Target, an archaeal NYN domain-containing protein: MIKNIIFDGNGIIYKHTIDGDGHKKRTLKKRGVRKKLKELKNYYSLYILTDGVAKIETKIRALKRMRVYKYFKKIIATYQLRMSKKKNYKVFIKAMEIWEINAKNTVFIGHDKREIKNAKKSGLTTIQTHDITKLTEL

Starting minibinder, 65 residues: MIFTEKEIREFFKQYGYSDKAAEFFLEQRRKIGNPSAMDFFLDMITEDGFSEEEFYKFMKKHRRN

The two are predicted to dock like this:
Amino acid sequence: MIKNIIFDGNGIIYKHTIDGDGHKKRTLKKRGVRKKLKELKNYYSLYILTDGVAKIETKIRALKRMRVYKYFKKIIATYQLRMSKKKNYKVFIKAMEIWEINAKNTVFIGHDKREIKNAKKSGLTTIQTHDITKLTEL
Amino acid sequence: MIFTEKEIREFFKQYGYSDKAAEFFLEQRRKIGNPSAMDFFLDMITEDGFSEEEFYKFMKKHRRN
């Protein structure tokens, strides 16, 4: 029985948007993502494992501005682990170790084929999607 | 957020980009005069895992300011 969900960040929870002044900001991937996360939190522990070079504090501030940070139990930026989800499956193992969760009851939800392959190699159940609002049951 | 040029070169190596790609990025970063915006682009590029071809296409698209 699945108890935990690890989400990718970009392409799943949020997307990168460039405003009228040329500044990059993160906005929710689409309408309905916040509602879906609120639903899932009732049944699962939610996590984010995100690549990229930005500090975790920057990503946390963005998630707070999007009013979804409160749904996540923990968040890791893989740069802190000196690994990438695309390059090294062991980053999933390390994240689960830090969070004290087990692959047997955990699903990774992502859009990137390379990350899905590595998540499977780490023992995780996977869902490859571009739209979590269409998830009906886990 | 603002990185040093040394940090940026290290990021490019970590993500498997050529040294030539790193120097191209740094050249554009110096020209645009807004290192904070360029460093956010670097985070996006590394989070999405652009190929080197996608990186150049993205950088050339954003050359126009």

The site combined target loops around N10, V53 and K86, strands carrying H16, K24 and R26, and helical residues including K59, Y79 and R114. The binder met it mainly with helices 1 and 3. All structures and outcomes here came from computer prediction, not from experiment. Substitutions are always in the binder, and "the parent" means the best design up to that point.

## Design 1: D48->E

In helix 3, D48 hydrogen-bonded to target N10 and, through its backbone, to target R114. The design ranked better and became the parent. E48 kept both bonds despite lying near the like-charged target D112. Its extra reach may have suited N10, though no added contact explained the gain.

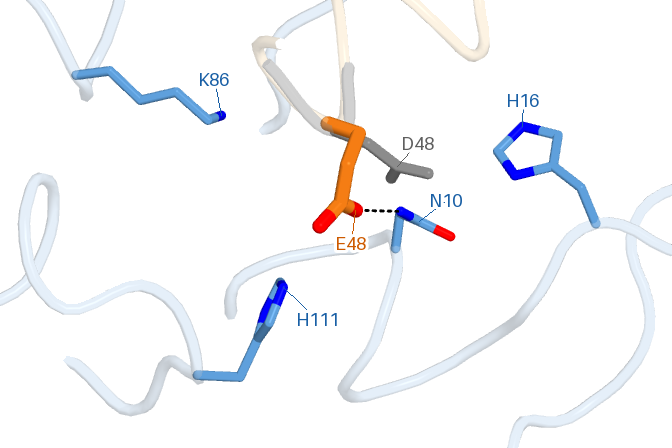
D48->E near target N10, H16, K86 and H111, with the old side chain gray, the new one orange and target residues blue. Here and below, any dashes link polar atoms that lie close in one sampled model; some don't hold up in repeat predictions, and the text doesn't count them.

## Design 2: Q14->I

Q14, in helix 1, only grazed target Y79, R82 and M83. Isoleucine outperformed it in silico and was carried forward. I14 packed against R82 and M83, while binder E10 gained a salt bridge to R82. A nonpolar side chain probably suited the methionine and the arginine's hydrocarbon stem, outweighing contacts lost in helix 3.

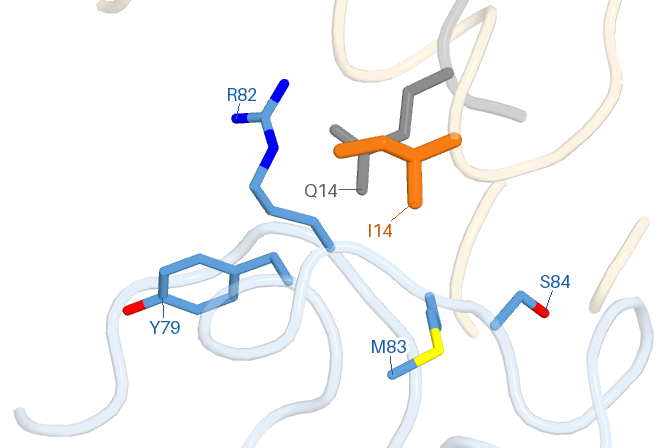
Q14->I beside target Y79, R82, M83 and S84.

## Design 3: I2->G

Loop residue I2 had no lasting target contact. The ranking was essentially unchanged, and the parent stayed. G2 made none either, suggesting that this side chain was dispensable.

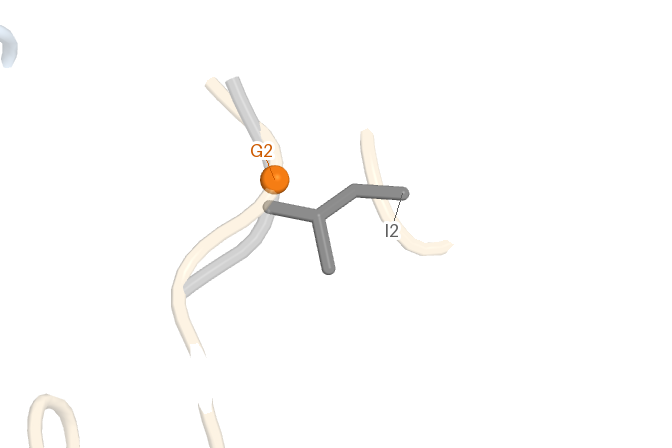
I2->G, with no target residue close enough to draw.

## Design 4: Y15->F + I45->A

Y15, in helix 1, packed against target D51, G52, V53 and S84, and hydrogen-bonded to T78 and the backbones of G52 and Y79. I45, in helix 3, lacked steady target contacts. By the model, the pair was far less likely to bind, and it could not be placed reliably. Losing the tyrosine hydroxyl was a plausible cause, but this design could not separate the substitutions.

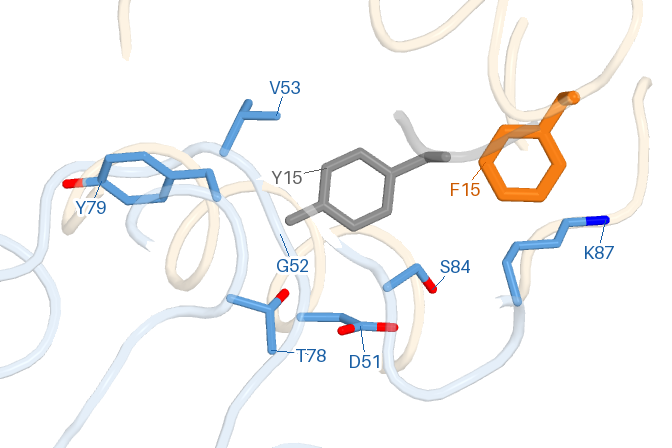
Y15->F laid onto the parent's pose, near target G52, T78 and Y79.

## Design 5: M44->I

M44, in helix 3, lay against target H16, I18 and K24. The design ranked level with the parent and was not kept. I44 retained H16 and K24, so the I18 contact appeared expendable.

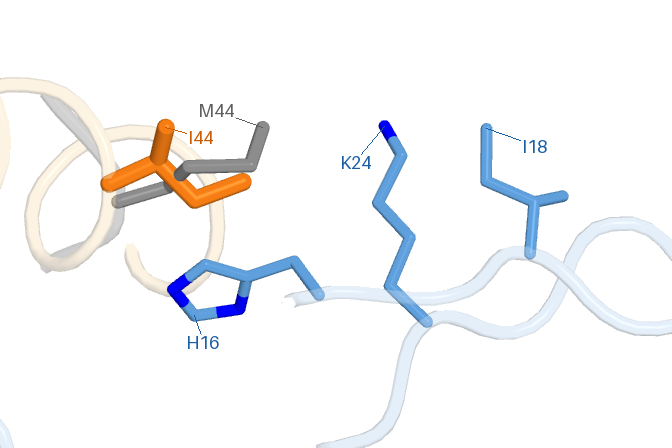
M44->I beside target H16, I18 and K24.

## Design 6: M44->S + E47->F

M44's packing was changed together with E47, also in helix 3. That glutamate formed salt bridges with target R26 and K59 and hydrogen bonds with target Y14, H16, T50 and K86. The result was far inferior by the score. S44 merely brushed K24, and F47 packed against target N10, H16, D51 and G52 without any polar bonds. Either loss could have contributed.

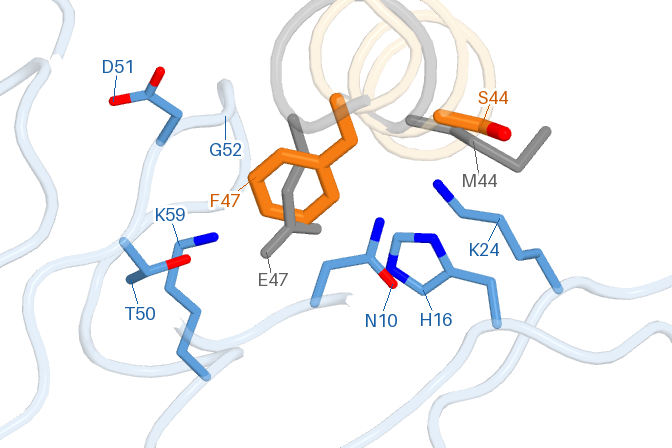
M44->S + E47->F near target H16, K24, T50 and K59.

## Design 7: I14->A + E47->W

I14 packed against target R82 and M83, and E47 held the polar network just described. This design underperformed badly in silico. A14 reached only R82. W47 lay against target H16 and K24, keeping just the backbone bond to target K86. An aromatic ring probably could not replace a carboxylate here, although the smaller residue at 14 may also have mattered.

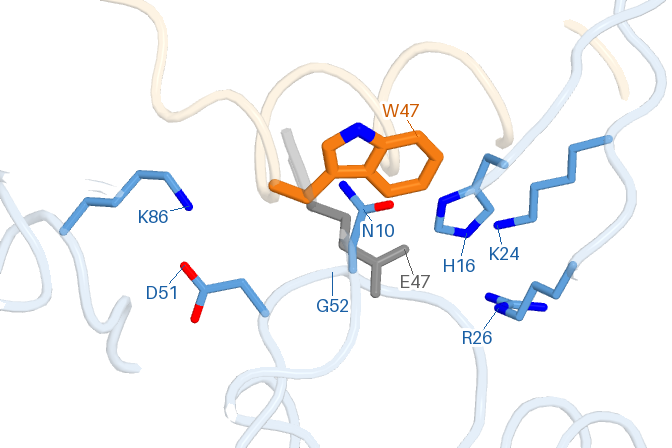
E47->W near target N10, H16, K24, R26 and K86.

## Design 8: I14->K + F40->Y

I14 touched target R82 and M83, while F40, in helix 3, rested on target K24. The pair ranked worse. Y40 added a hydrogen bond to target H16, but K14 lost M83 and binder E10 lost its salt bridge. A positive charge beside R82 may have been unfavorable, though neither substitution was tested alone.

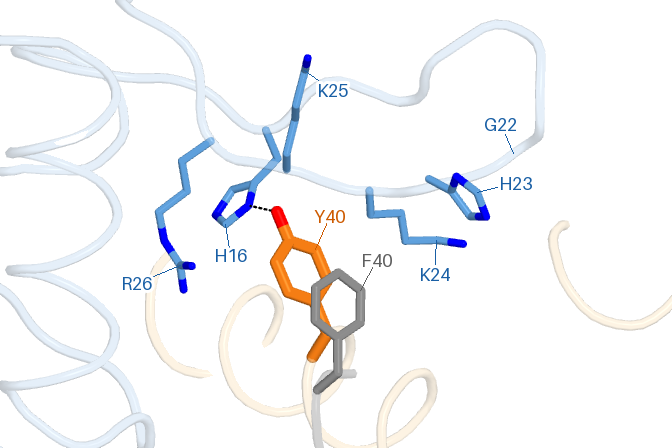
F40->Y near target H16, K24, K25 and R26.

## Design 9: D43->Y + F58->L

D43, in helix 3, formed salt bridges with target K24, R26 and K59 and hydrogen-bonded to the backbone of target V53 and A54. F58, in helix 4, skimmed target I18. The design was predicted to bind much more weakly. Y43 only packed against V53 and A54, and L58 had no stable contact. Removing an acid from this basic patch was the likelier cause.

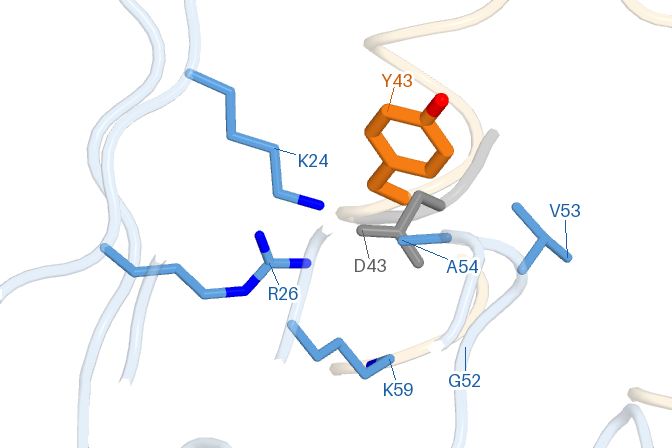
D43->Y near target K24, R26, V53, A54 and K59.

## Design 10: Y15->F

This substitution removed only the hydroxyl from Y15, which bonded to target G52, T78 and Y79. Alone, it ranked far worse, again without a trustworthy pose. It was therefore enough to account for design 4, and the hydroxyl probably anchored helix 1.

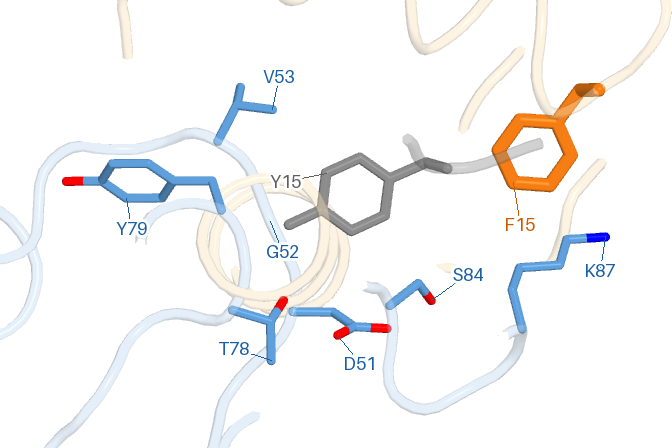
Y15->F overlaid on the parent's pose, near target D51, G52, T78 and Y79.

## Design 11: Y15->K + E48->N

Y15 sat against the target's D51–V53 loop, and E48 hydrogen-bonded to target N10. By the model, binding became less likely. K15 made only glancing contact with target Y79, K86 and K87, as did N48 with N10 and K86. Both positions lost their hydrogen bonds, which new packing by binder I14 and T46 apparently did not offset.

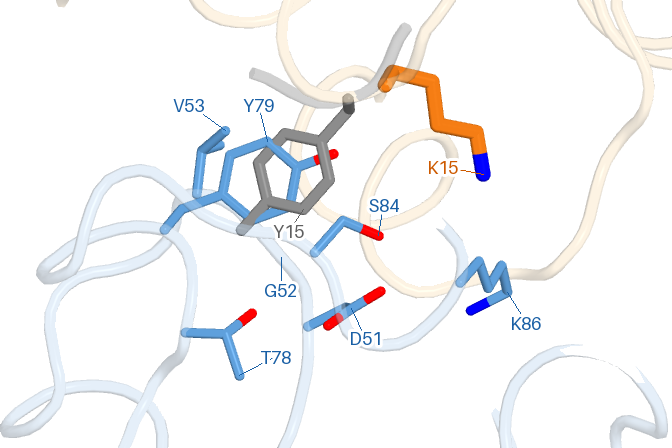
Y15->K near target G52, T78, Y79 and K86.

## Design 12: F25->Y

F25, in helix 2, had no persistent target contact. The score hardly moved, and the parent was retained. Y25 also stayed off the interface, presumably leaving its hydroxyl no target partner.

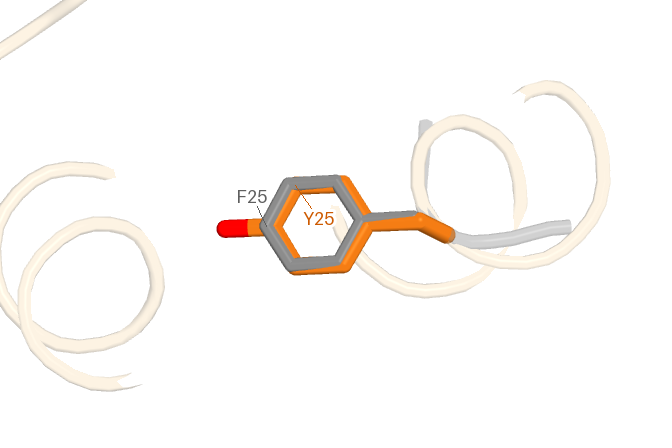
F25->Y, too far from the target for any of its residues to be drawn.

## Design 13: G49->A

G49, in the loop after helix 3, made a backbone hydrogen bond to target R114. Alanine was markedly inferior by the score. It kept that bond and added packing against target K86, while binder Y15 lost its bond to target Y79. These contacts did not explain so large a drop; the loop may have needed a backbone shape that favors glycine.

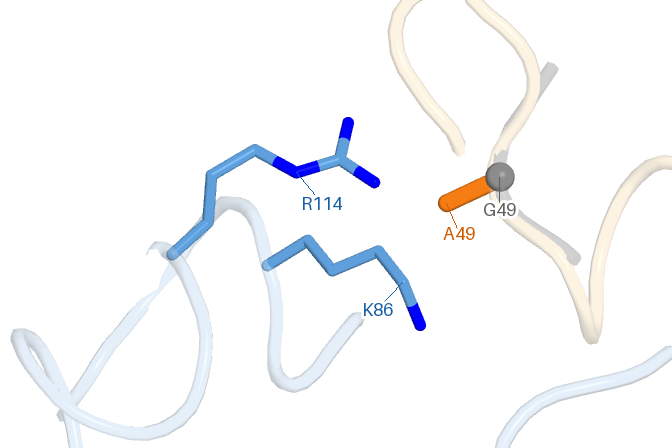
G49->A beside target K86 and R114.

## Design 14: I2->G + F3->Y

In the N-terminal loop, I2 was off the interface and F3 packed against target V53. The pair outperformed the parent in silico and replaced it. Y3 kept the packing and added a hydrogen bond to the V53 backbone. Since I2->G alone had been neutral, the new hydroxyl probably supplied the gain.

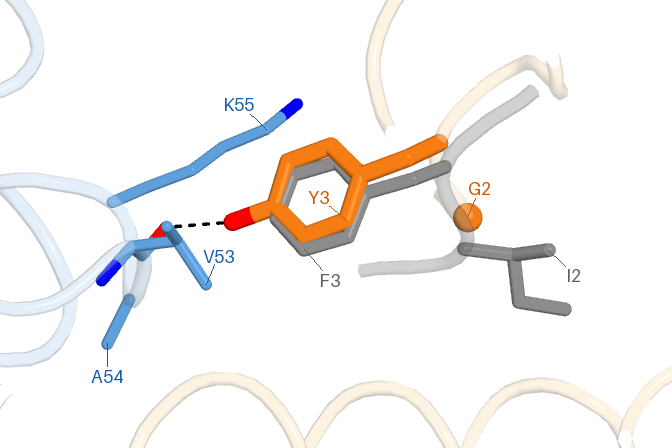
I2->G + F3->Y near target V53, A54 and K55.

## Design 15: Y15->I

Y15 still provided packing and hydrogen bonds around target G52, T78 and Y79. With isoleucine, predicted binding was far weaker. I15 scarcely reached target K87 and made none of the old contacts. Like phenylalanine and lysine, it seemingly lacked the needed combination of ring and hydroxyl.

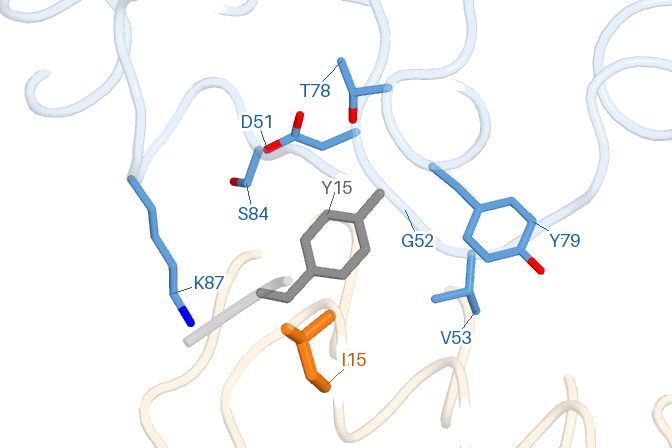
Y15->I near target G52, T78, Y79 and K87.

## Design 16: L42->D + D43->F

In helix 3, L42 packed against target V53, while D43 paired with target K24 and R26 and bonded to the V53–A54 backbone. The design ranked worse. In a shifted pose, D42 took over the backbone bonds and the K24 salt bridge, and F43 packed against target H16 and K24. Moving the acid apparently compensated only partly, as binder T46 and E47 also lost hydrogen bonds.

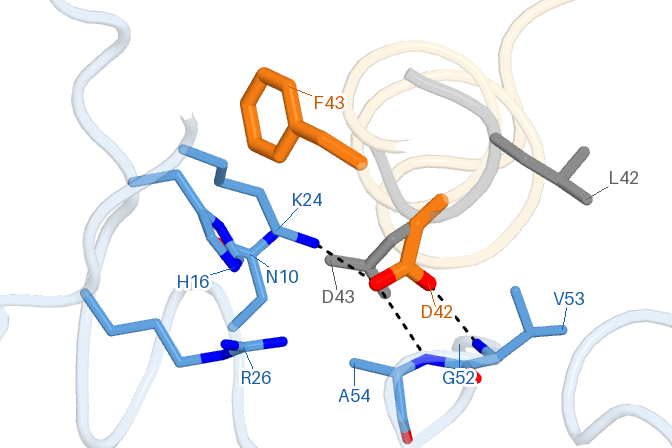
L42->D + D43->F near target K24, R26, V53 and A54, with the old binder laid onto the new pose.

## Design 17: D39->L

D39, in helix 3, made no consistent target contact. Leucine was superior by the score and was kept. L39 packed against target V53, and binder Y3, F11 and A37 gained packing, although D43 and E47 each lost a polar contact. Enlarging the nonpolar cluster around V53 was the likely benefit.

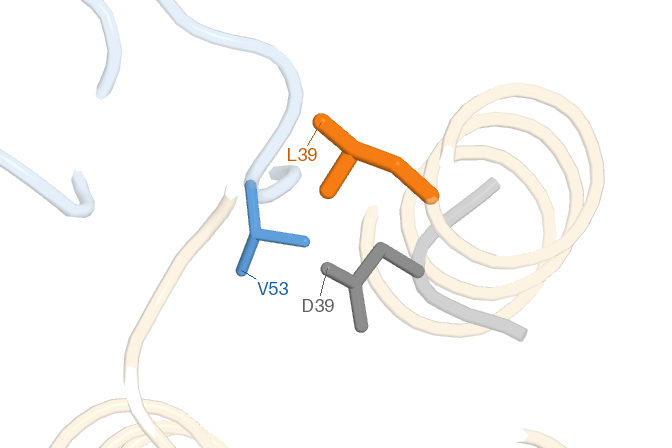
D39->L beside target V53.

## Final design and what the target favored

Design 17 was the best overall: MGYTEKEIREFFKIYGYSDKAAEFFLEQRRKIGNPSAMLFFLDMITEEGFSEEEFYKFMKKHRRN

It carried I2->G + F3->Y + Q14->I + D39->L + D48->E, ranked far better than the start, and had a confidently predicted interface.

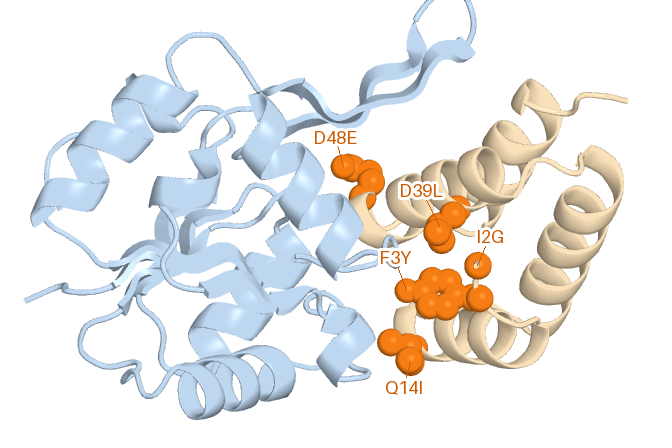
The final complex, with the target pale blue, the binder pale orange and side chains that differ from the start as orange spheres.

The predictions favored a binder that surrounded target V53 with nonpolar groups (Y3, F11, L39, L42) and hydrogen-bonded to its backbone (Y3, D43, T46). They favored tyrosine at binder position 15, bonding to target G52, T78 and Y79, and isoleucine at 14 against target R82 and M83. Acids at binder 43 and 47 suited the patch around target R26 and K59, although the evidence came from paired substitutions. Glutamate was preferred at 48 and glycine at 49, while methionine and isoleucine both served at 44.

The changes to avoid, by these predictions, were replacing Y15, even with phenylalanine, putting aromatics in place of D43 or E47, and adding a side chain at G49.